How can a binder cover hydrophobic side chains when they lie among charged groups and exposed backbone that need polar partners? That is the problem posed by this site on translation initiation factor 1A, where helix, strands and loops meet. The binder is a nanobody.

Target sequence: MKYQPRNTGDEEQVQRTRTPQKGEVLGVVDQMLGAGRMKVRCTDGKERICSVPGKFKRRLWIKMGMVVLVEPWELKGDERGNIIYRYSRAQTKWLIDNGYMTL

Starting nanobody: EVQLVESGGGVVQPGGSLRLSCAASGFTVGKNLTYWYRQAAGIERELIASIGPNGKTAYVDSVKGRFTISRDNSENTMYLQMNSLRAEDTGLYYCAALLERNGELGFYWGQGTLVTVSS

Here is the predicted structure of the unmutated complex.
């Protein structure tokens, strides 16, 4: 890559960090509740009890203080959700700096 | 050593105004996500307003147009201007910050300041 200029910085940042799509919301894991459940403070102002769906359990290890991507349930979606992605520290900093963690 | 100290709460009539302050130490207000929450008796805390490092502000619908979050970086202080107050705005108001400490991101809270809206 010696010759390639850095191009289109905004597009590179978006491509490196997954952002919420319609129906998805970011949140911070605020409390571990046991039994695979955790309380997540979400950017839409709601607090949800969330869990990792079985298809992700072996890939997503979640601890307090992580930023996660939440898919609210179809029923009781204001109260419950699925954690479908976990963000690294670098990705979390990017999300905060770019305004994604504000309501 | 992170501290958030709210002030400016009190008793006010419906339609009145209050300005809440949140004096911060141990972190820089202008470089972090900061928030106002409120809590009515017997209910979980409710996020009502936020301001990010880039200055982007956001509000829940119930306060939009009536409340304004702001900050003064020279005083390391965050504010909530509350106008057109209603009885349902009564509650304990907390400022909060989302901070990284020891590699862990977490919410840090003040003690709260009481706002009572009554006729």
């Amino acid at each position: 890559m010696k010759y390639q200029p850095r191009n289109t910085g905004d597009e590179e940042q978006v491509q490196r960090t997954r952002t919420p799509q319609k129906g998805e919301v970011l949140g911070v894991v605020d409390q571990m509740l046991g039994a695979g459940r955790m309380k997540v403070r979400c950017t839409d102002g709601k607090e949800r009890i969330c869990s990792v769906p079985g298809k992700f359990k072996r890939r997503l290890w979640i601890k307090m203080g992580m930023v996660v991507l939440v898919e609210p349930w179809e029923l009781k979606g204001d109260e419950r959700g699925n954690i479908i992605y976990r963000y690294s520290r670098a990705q979390t900093k990017w999300l905060i700096d770019n305004g994604y963690m504000t309501l | 050593e992170v501290q958030l100290v709210e002030s400016g709460g009190g008793v006010v009539q419906p339609g009145g105004s209050l300005r809440l302050s949140c004096a911060a130490s141990g972190f820089t207000v202008g470089k972090n996500l900061t928030y106002w929450y409120r809590q009515a008796a017997g209910i979980e805390r409710e996020l009502i307003a936020s301001i990010g490092p880039n200055g982007k502000t956001a509000y829940v619908d119930s306060v939009k147009g009536r409340f304004t979050i702001s900050r003064d970086n020279s005083e390391n202080t965050m504010y909530l201007q509350m106008n057109s107050l209603r009885a349902e705005d009564t509650g304990l108001y907390y400022c909060a910050a989302l901070l990284e400490r020891n590699g862990e991101l977490g919410f840090y809270w003040g003690q709260g300041t009481l706002v009572t809206v009554s006729s």

All structures here are predictions, and every effect on binding is computed from them, not measured. Numbering runs sequentially along each chain, without an antibody scheme. Target residues are identified as such, and all others are the nanobody's. Each variant is made from, and compared with, the best so far, called the working design.

Problem: What happens when CDR3 takes the substitution Glu104 to Ala?

Solution: The variant is far more likely to bind, by the model, and becomes the working design. Glutamate only grazes target Met64, and alanine grazes target Met64 and Gly65. Next door, however, Leu105 gains a backbone-to-backbone hydrogen bond with target Gly65. A small, uncharged side chain may let the loop settle close enough to form it.

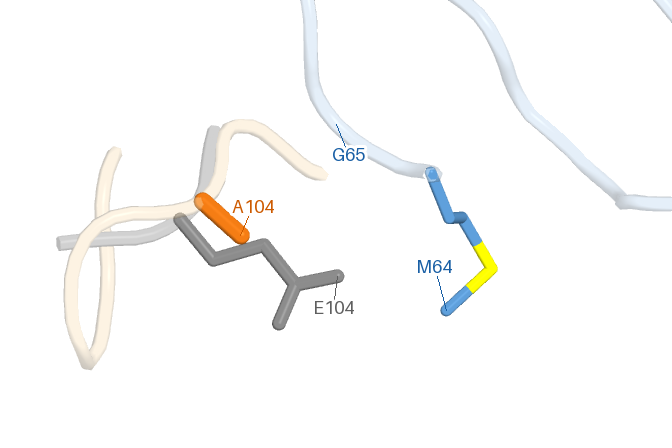
Glu104 to Ala beside target Met64 and Gly65, with the old side chain gray, the new one orange and target residues blue. Dashes in these pictures mark polar contacts in a single prediction; the text counts only contacts that most of the models share.

Problem: How does Ala58 to Tyr, in CDR2, fare?

Solution: It is predicted to be harmful, so alanine stays. Alanine rests against target Leu103, and tyrosine also reaches target Thr102. Asn54 gains a hydrogen bond to the backbone of target Asp97, but Ser50 loses its own to the backbone of target Leu103. The ring may crowd the end of the target chain.

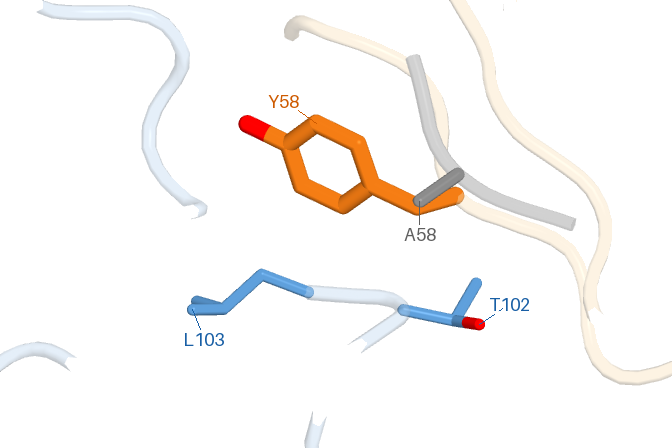
Ala58 to Tyr, with target Thr102 and Leu103.

Problem: What does Lys56 to Asn do in CDR2?

Solution: It gives a poorer predicted binder and is dropped. Lysine lies against target Gly99 and hydrogen-bonds to its backbone, whereas asparagine, probably too short, makes no lasting contact. New contacts from Ser50 to target Thr102 and from Asn54 to target Asp97 do not compensate.

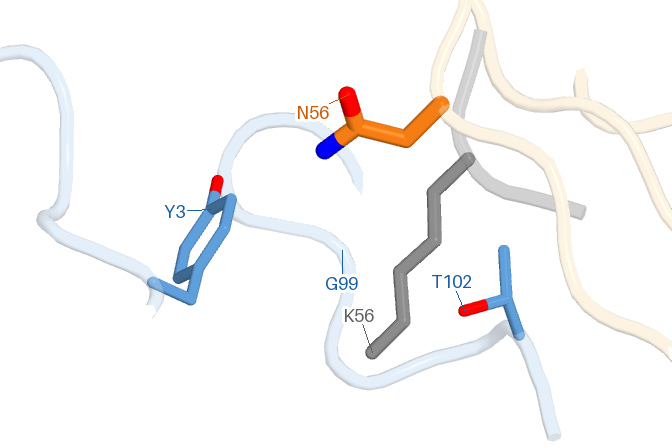
Lys56 to Asn, with target Tyr3, Gly99 and Thr102.

Problem: What follows from Ala58 to Gln?

Solution: By the model, binding is less likely, and alanine is retained. Glutamine adds packing against target Thr102 and a hydrogen bond to the backbone of target Leu103. These gains do not explain the decline, though bulk may again be the cost.

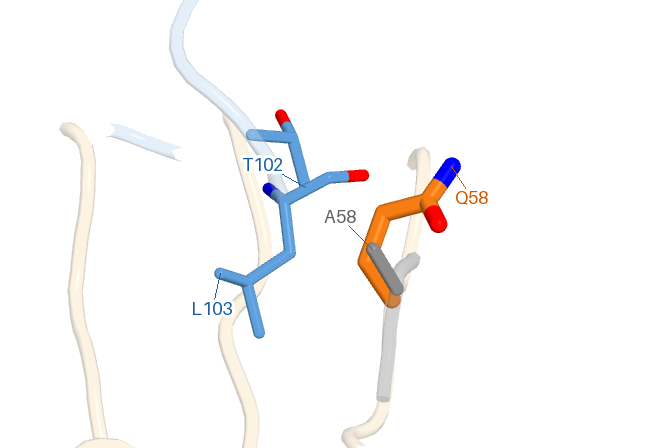
Ala58 to Gln, with target Thr102 and Leu103.

Problem: What is the effect of Asn54 to His, also in CDR2?

Solution: The prediction hardly moves, and the working design stands. Asparagine skims target Asp97, Asn98 and Gly99. Histidine leans on target Asp97, but Lys56 stops packing against target Gly99, so gain and loss may cancel.

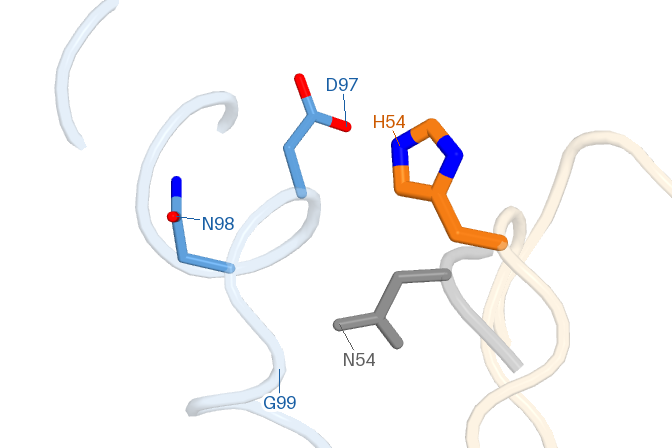
Asn54 to His, with target Asp97, Asn98 and Gly99.

Problem: How does the design respond to Phe107 to Glu in CDR3?

Solution: It becomes a far poorer predicted binder, so phenylalanine stays. The ring covers target Val28 and Arg41, while the glutamate variant cannot be placed reliably on the target. An acid could in principle pair with arginine, but burying its charge beside valine may cost too much.

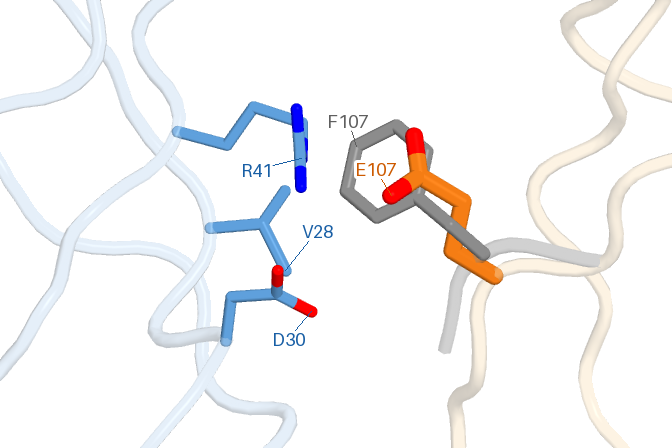
Phe107 to Glu, overlaid on the earlier design's pose, with target Val28, Asp30 and Arg41.

Problem: What comes of Pro53 to Trp in CDR2?

Solution: This substitution is predicted to be very harmful and is discarded. Proline sits against Ile96 on the target's helix. With tryptophan, no dependable arrangement of the complex emerges, perhaps because the rigid double ring has no room there.

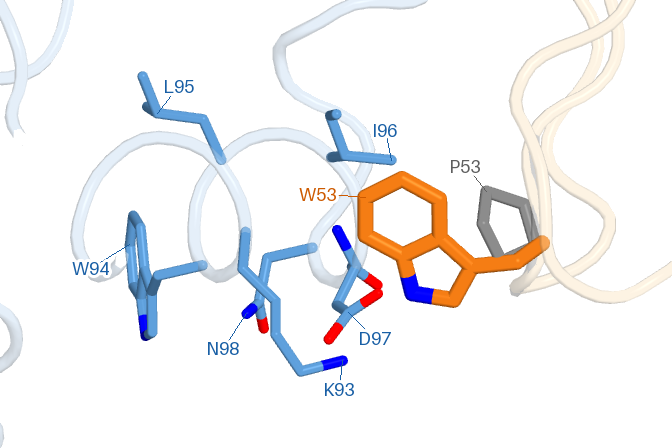
Pro53 to Trp, overlaid on the earlier design's pose, with target residues Lys93 through Asn98.

Problem: In CDR1, what does Leu33 to Val do?

Solution: It yields a better predicted binder and is carried forward. Leucine contacts target Ile96, Met101 and Thr102, and valine keeps the last two. Tyr35 gains a hydrogen bond to the backbone of target Met101, Ser50 meets target Thr102, and Leu105 meets target Ile96. The shorter side chain seems to let its neighbours approach.

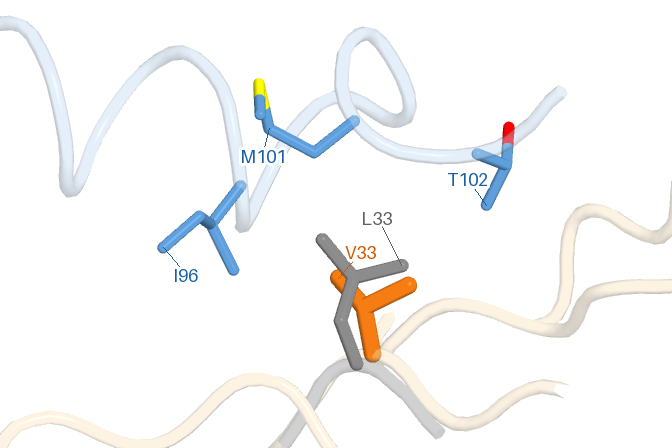
Leu33 to Val, with target Ile96, Met101 and Thr102.

Problem: How does Leu105 to Tyr fare in CDR3?

Solution: It is predicted to be helpful and joins the working design. The backbone hydrogen bond with target Gly65 persists, while packing moves from target Gly65 and Ile96 to target Thr92 and Ile96. Those two lie one helical turn apart, a spacing that a broad ring plausibly covers better.

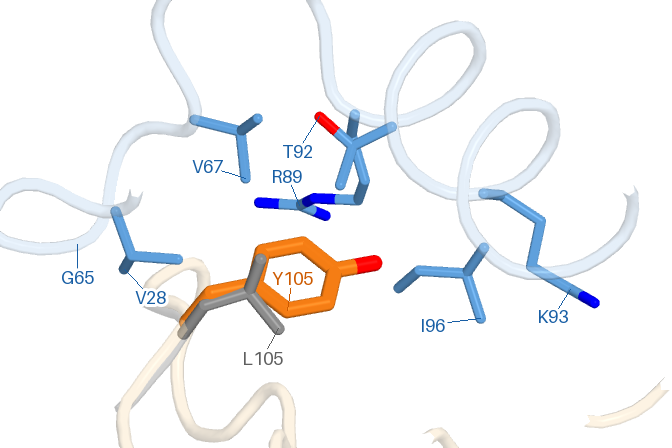
Leu105 to Tyr, with target residues including Gly65, Thr92 and Ile96.

Problem: What if Ala58 to Arg in CDR2 accompanies Gly103 to Arg in CDR3?

Solution: The variant is less likely to bind, by the model, and neither substitution is kept. Arg58 makes the same contacts as glutamine there. Gly103 only brushes target Arg89, and Arg103 puts a second positive charge beside it. Crowding, repulsion or both could be responsible.

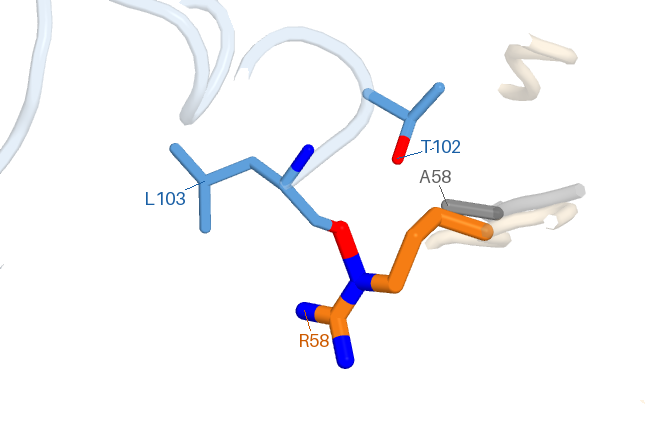
Ala58 to Arg, with target Thr102 and Leu103.

Problem: What do Asn54 to Tyr and Tyr59 to Phe do together in CDR2?

Solution: The pair is predicted to be harmless but no help, and is set aside. Tyr54 firms up a faint contact with target Asp97, while either ring at position 59 scarcely reaches target Leu103. Packing is lost between Val33 and target Ile96 and between Lys56 and target Gly99, possibly offsetting the gain.

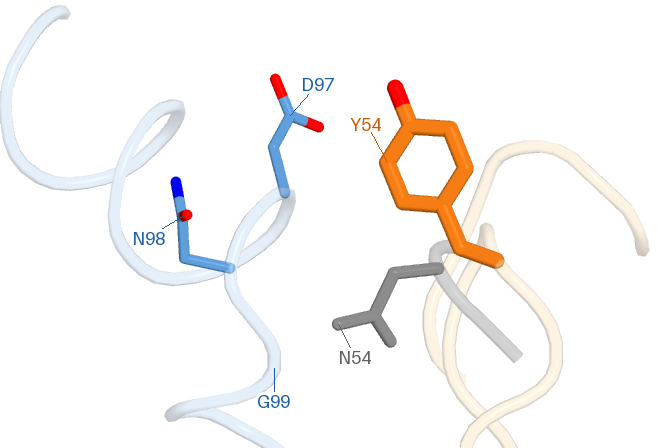
Asn54 to Tyr, with target Asp97, Asn98 and Gly99.

Problem: What follows from Ile51 to Val in CDR2?

Solution: Predicted binding is about the same, and isoleucine remains. Both residues merely graze target Thr102, so the missing carbon probably contributes little to the interface.

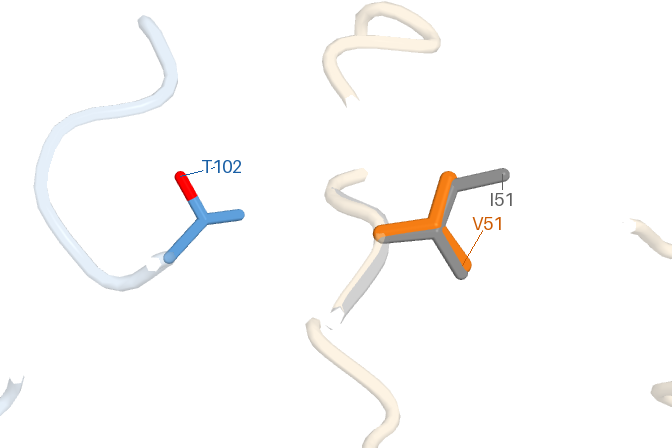
Ile51 to Val, with target Thr102.

Problem: How does the design respond to Tyr59 to Asn?

Solution: It is about as likely to bind, by the model, and tyrosine stays. Ring and amide alike make only glancing contact with target Leu103, suggesting a peripheral position.

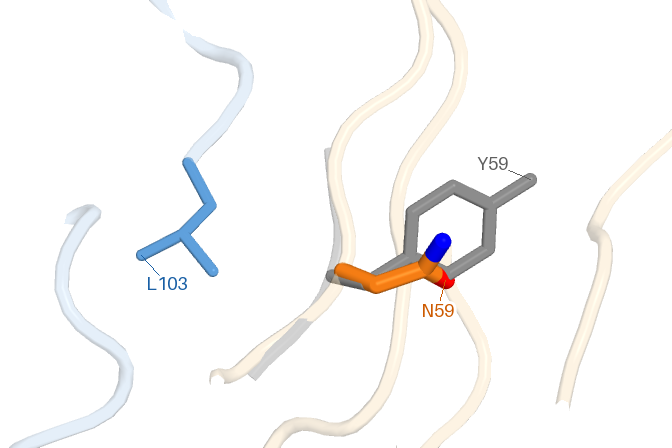
Tyr59 to Asn, with target Leu103.

Problem: What comes of combining Pro53 to Met with Asn54 to His?

Solution: The combination is predicted to be neutral and is not adopted. Methionine keeps proline's contact with target Ile96 and adds target Asp97, whose backbone also hydrogen-bonds to His54. In an apparently even trade, Val33 loses its packing against target Ile96, and Lys56 loses both contacts with target Gly99.

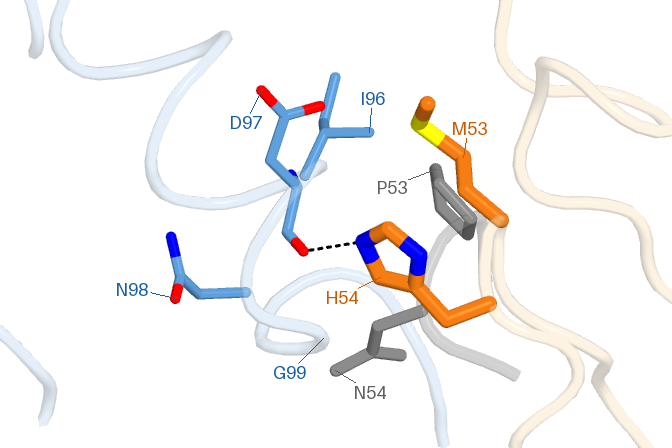
Pro53 to Met and Asn54 to His, with target Ile96, Asp97, Asn98 and Gly99.

Problem: What if Pro53 to Val accompanies Ala58 to Gly?

Solution: The result is a better predicted binder, and both substitutions enter the working design. Valine extends the contact from target Ile96 to include target Asp97. Glycine gives up most of alanine's contact with target Leu103, and Val33 no longer presses on target Thr102. A closer fit on the helix or extra room at the chain end could explain the gain, but neither substitution is tested alone.

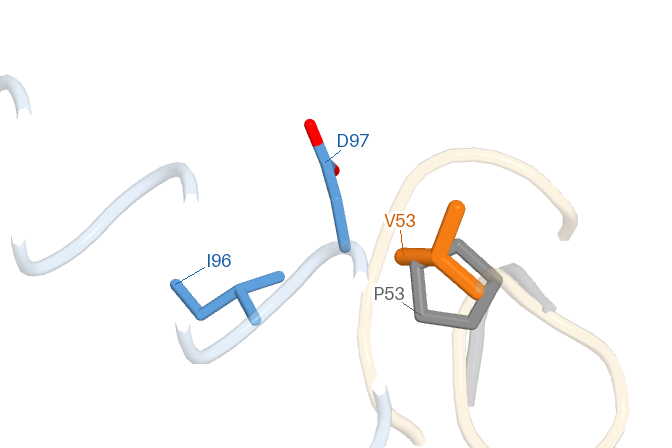
Pro53 to Val, with target Ile96 and Asp97.

Problem: What is the effect of Glu100 to Met in CDR3?

Solution: The model finds binding about equally likely, so glutamate is retained. Its salt bridge with target Arg89 gives way to methionine packing against the same residue. Arginine offers a hydrocarbon stem as well as a charge, which may let either partner serve.

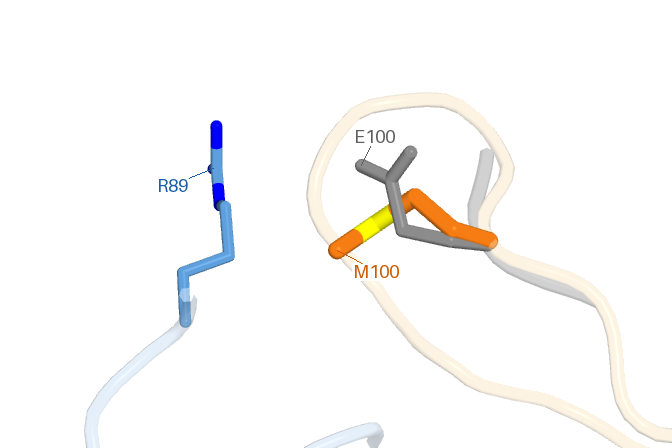
Glu100 to Met, with target Arg89.

Problem: What does Tyr105 to Ser do?

Solution: It makes the design far less likely to bind, by the model, and is rejected. The backbone hydrogen bond with target Gly65 survives, but the ring's packing against target Thr92 and Ile96 disappears. The nanobody shifts, and Val53 loses target Ile96 too. A large side chain here appears to steady the whole arrangement.

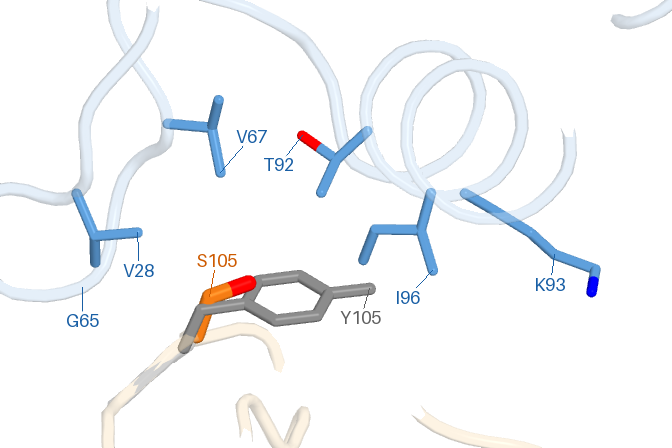
Tyr105 to Ser, with target residues including Gly65, Thr92 and Ile96.

Problem: How do Ile51 to Leu and Phe107 to Asn fare together?

Solution: They are predicted to be harmless, without benefit, and the working design is unchanged. Position 51 still only skims target Thr102. Asparagine loses the ring's contact with target Val28 but lies against target Arg41 and hydrogen-bonds to it, while Leu98 gains packing against target Ile96. These additions may make up for the ring.

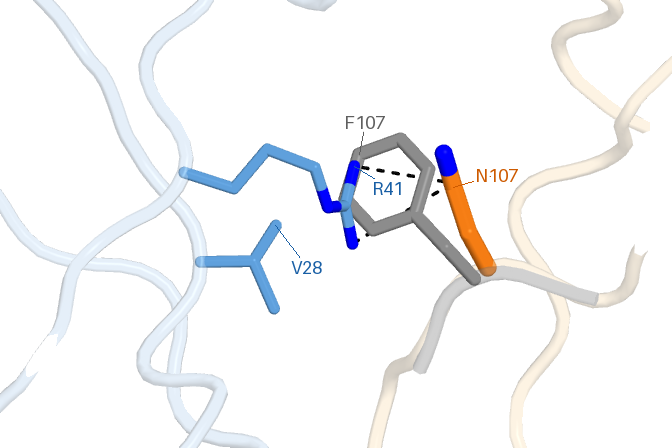
Phe107 to Asn, with target Val28 and Arg41.

The best design overall carries Leu33 to Val, Pro53 to Val, Ala58 to Gly, Glu104 to Ala and Leu105 to Tyr. It is a far better predicted binder than the start, and its interface is modelled with confidence.

Final sequence: EVQLVESGGGVVQPGGSLRLSCAASGFTVGKNVTYWYRQAAGIERELIASIGVNGKTGYVDSVKGRFTISRDNSENTMYLQMNSLRAEDTGLYYCAALLERNGAYGFYWGQGTLVTVSS

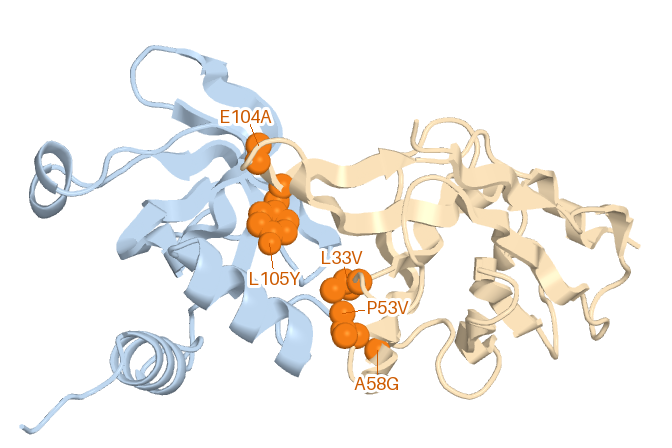
The whole final complex, with the target pale blue, the nanobody pale orange and side chains that differ from the start as orange spheres.

The predictions favor a binder that covers the target's helix around its Ile96, using a large ring at position 105 and compact hydrophobic residues at 33 and 53. They also favor small residues at 104 and 58. Hydrogen bonds to the target's backbone surround this core, running from Tyr105, Tyr35, Ser50 and Lys56 to target Gly65, Met101, Leu103 and Gly99, respectively. On the target's strands, Phe107 covers target Val28 and Arg41, assisted by Leu98 and Trp109, although a neutral amide at 107 is tolerated in the pair tested.

Positions 51, 54, 59 and 100 accept the alternatives tried with little predicted effect. The predictions argue against bulk at 58, tryptophan at 53, a short replacement for Lys56, a small polar residue at 105, glutamate at 104 or 107 and, less certainly, a positive charge beside target Arg89.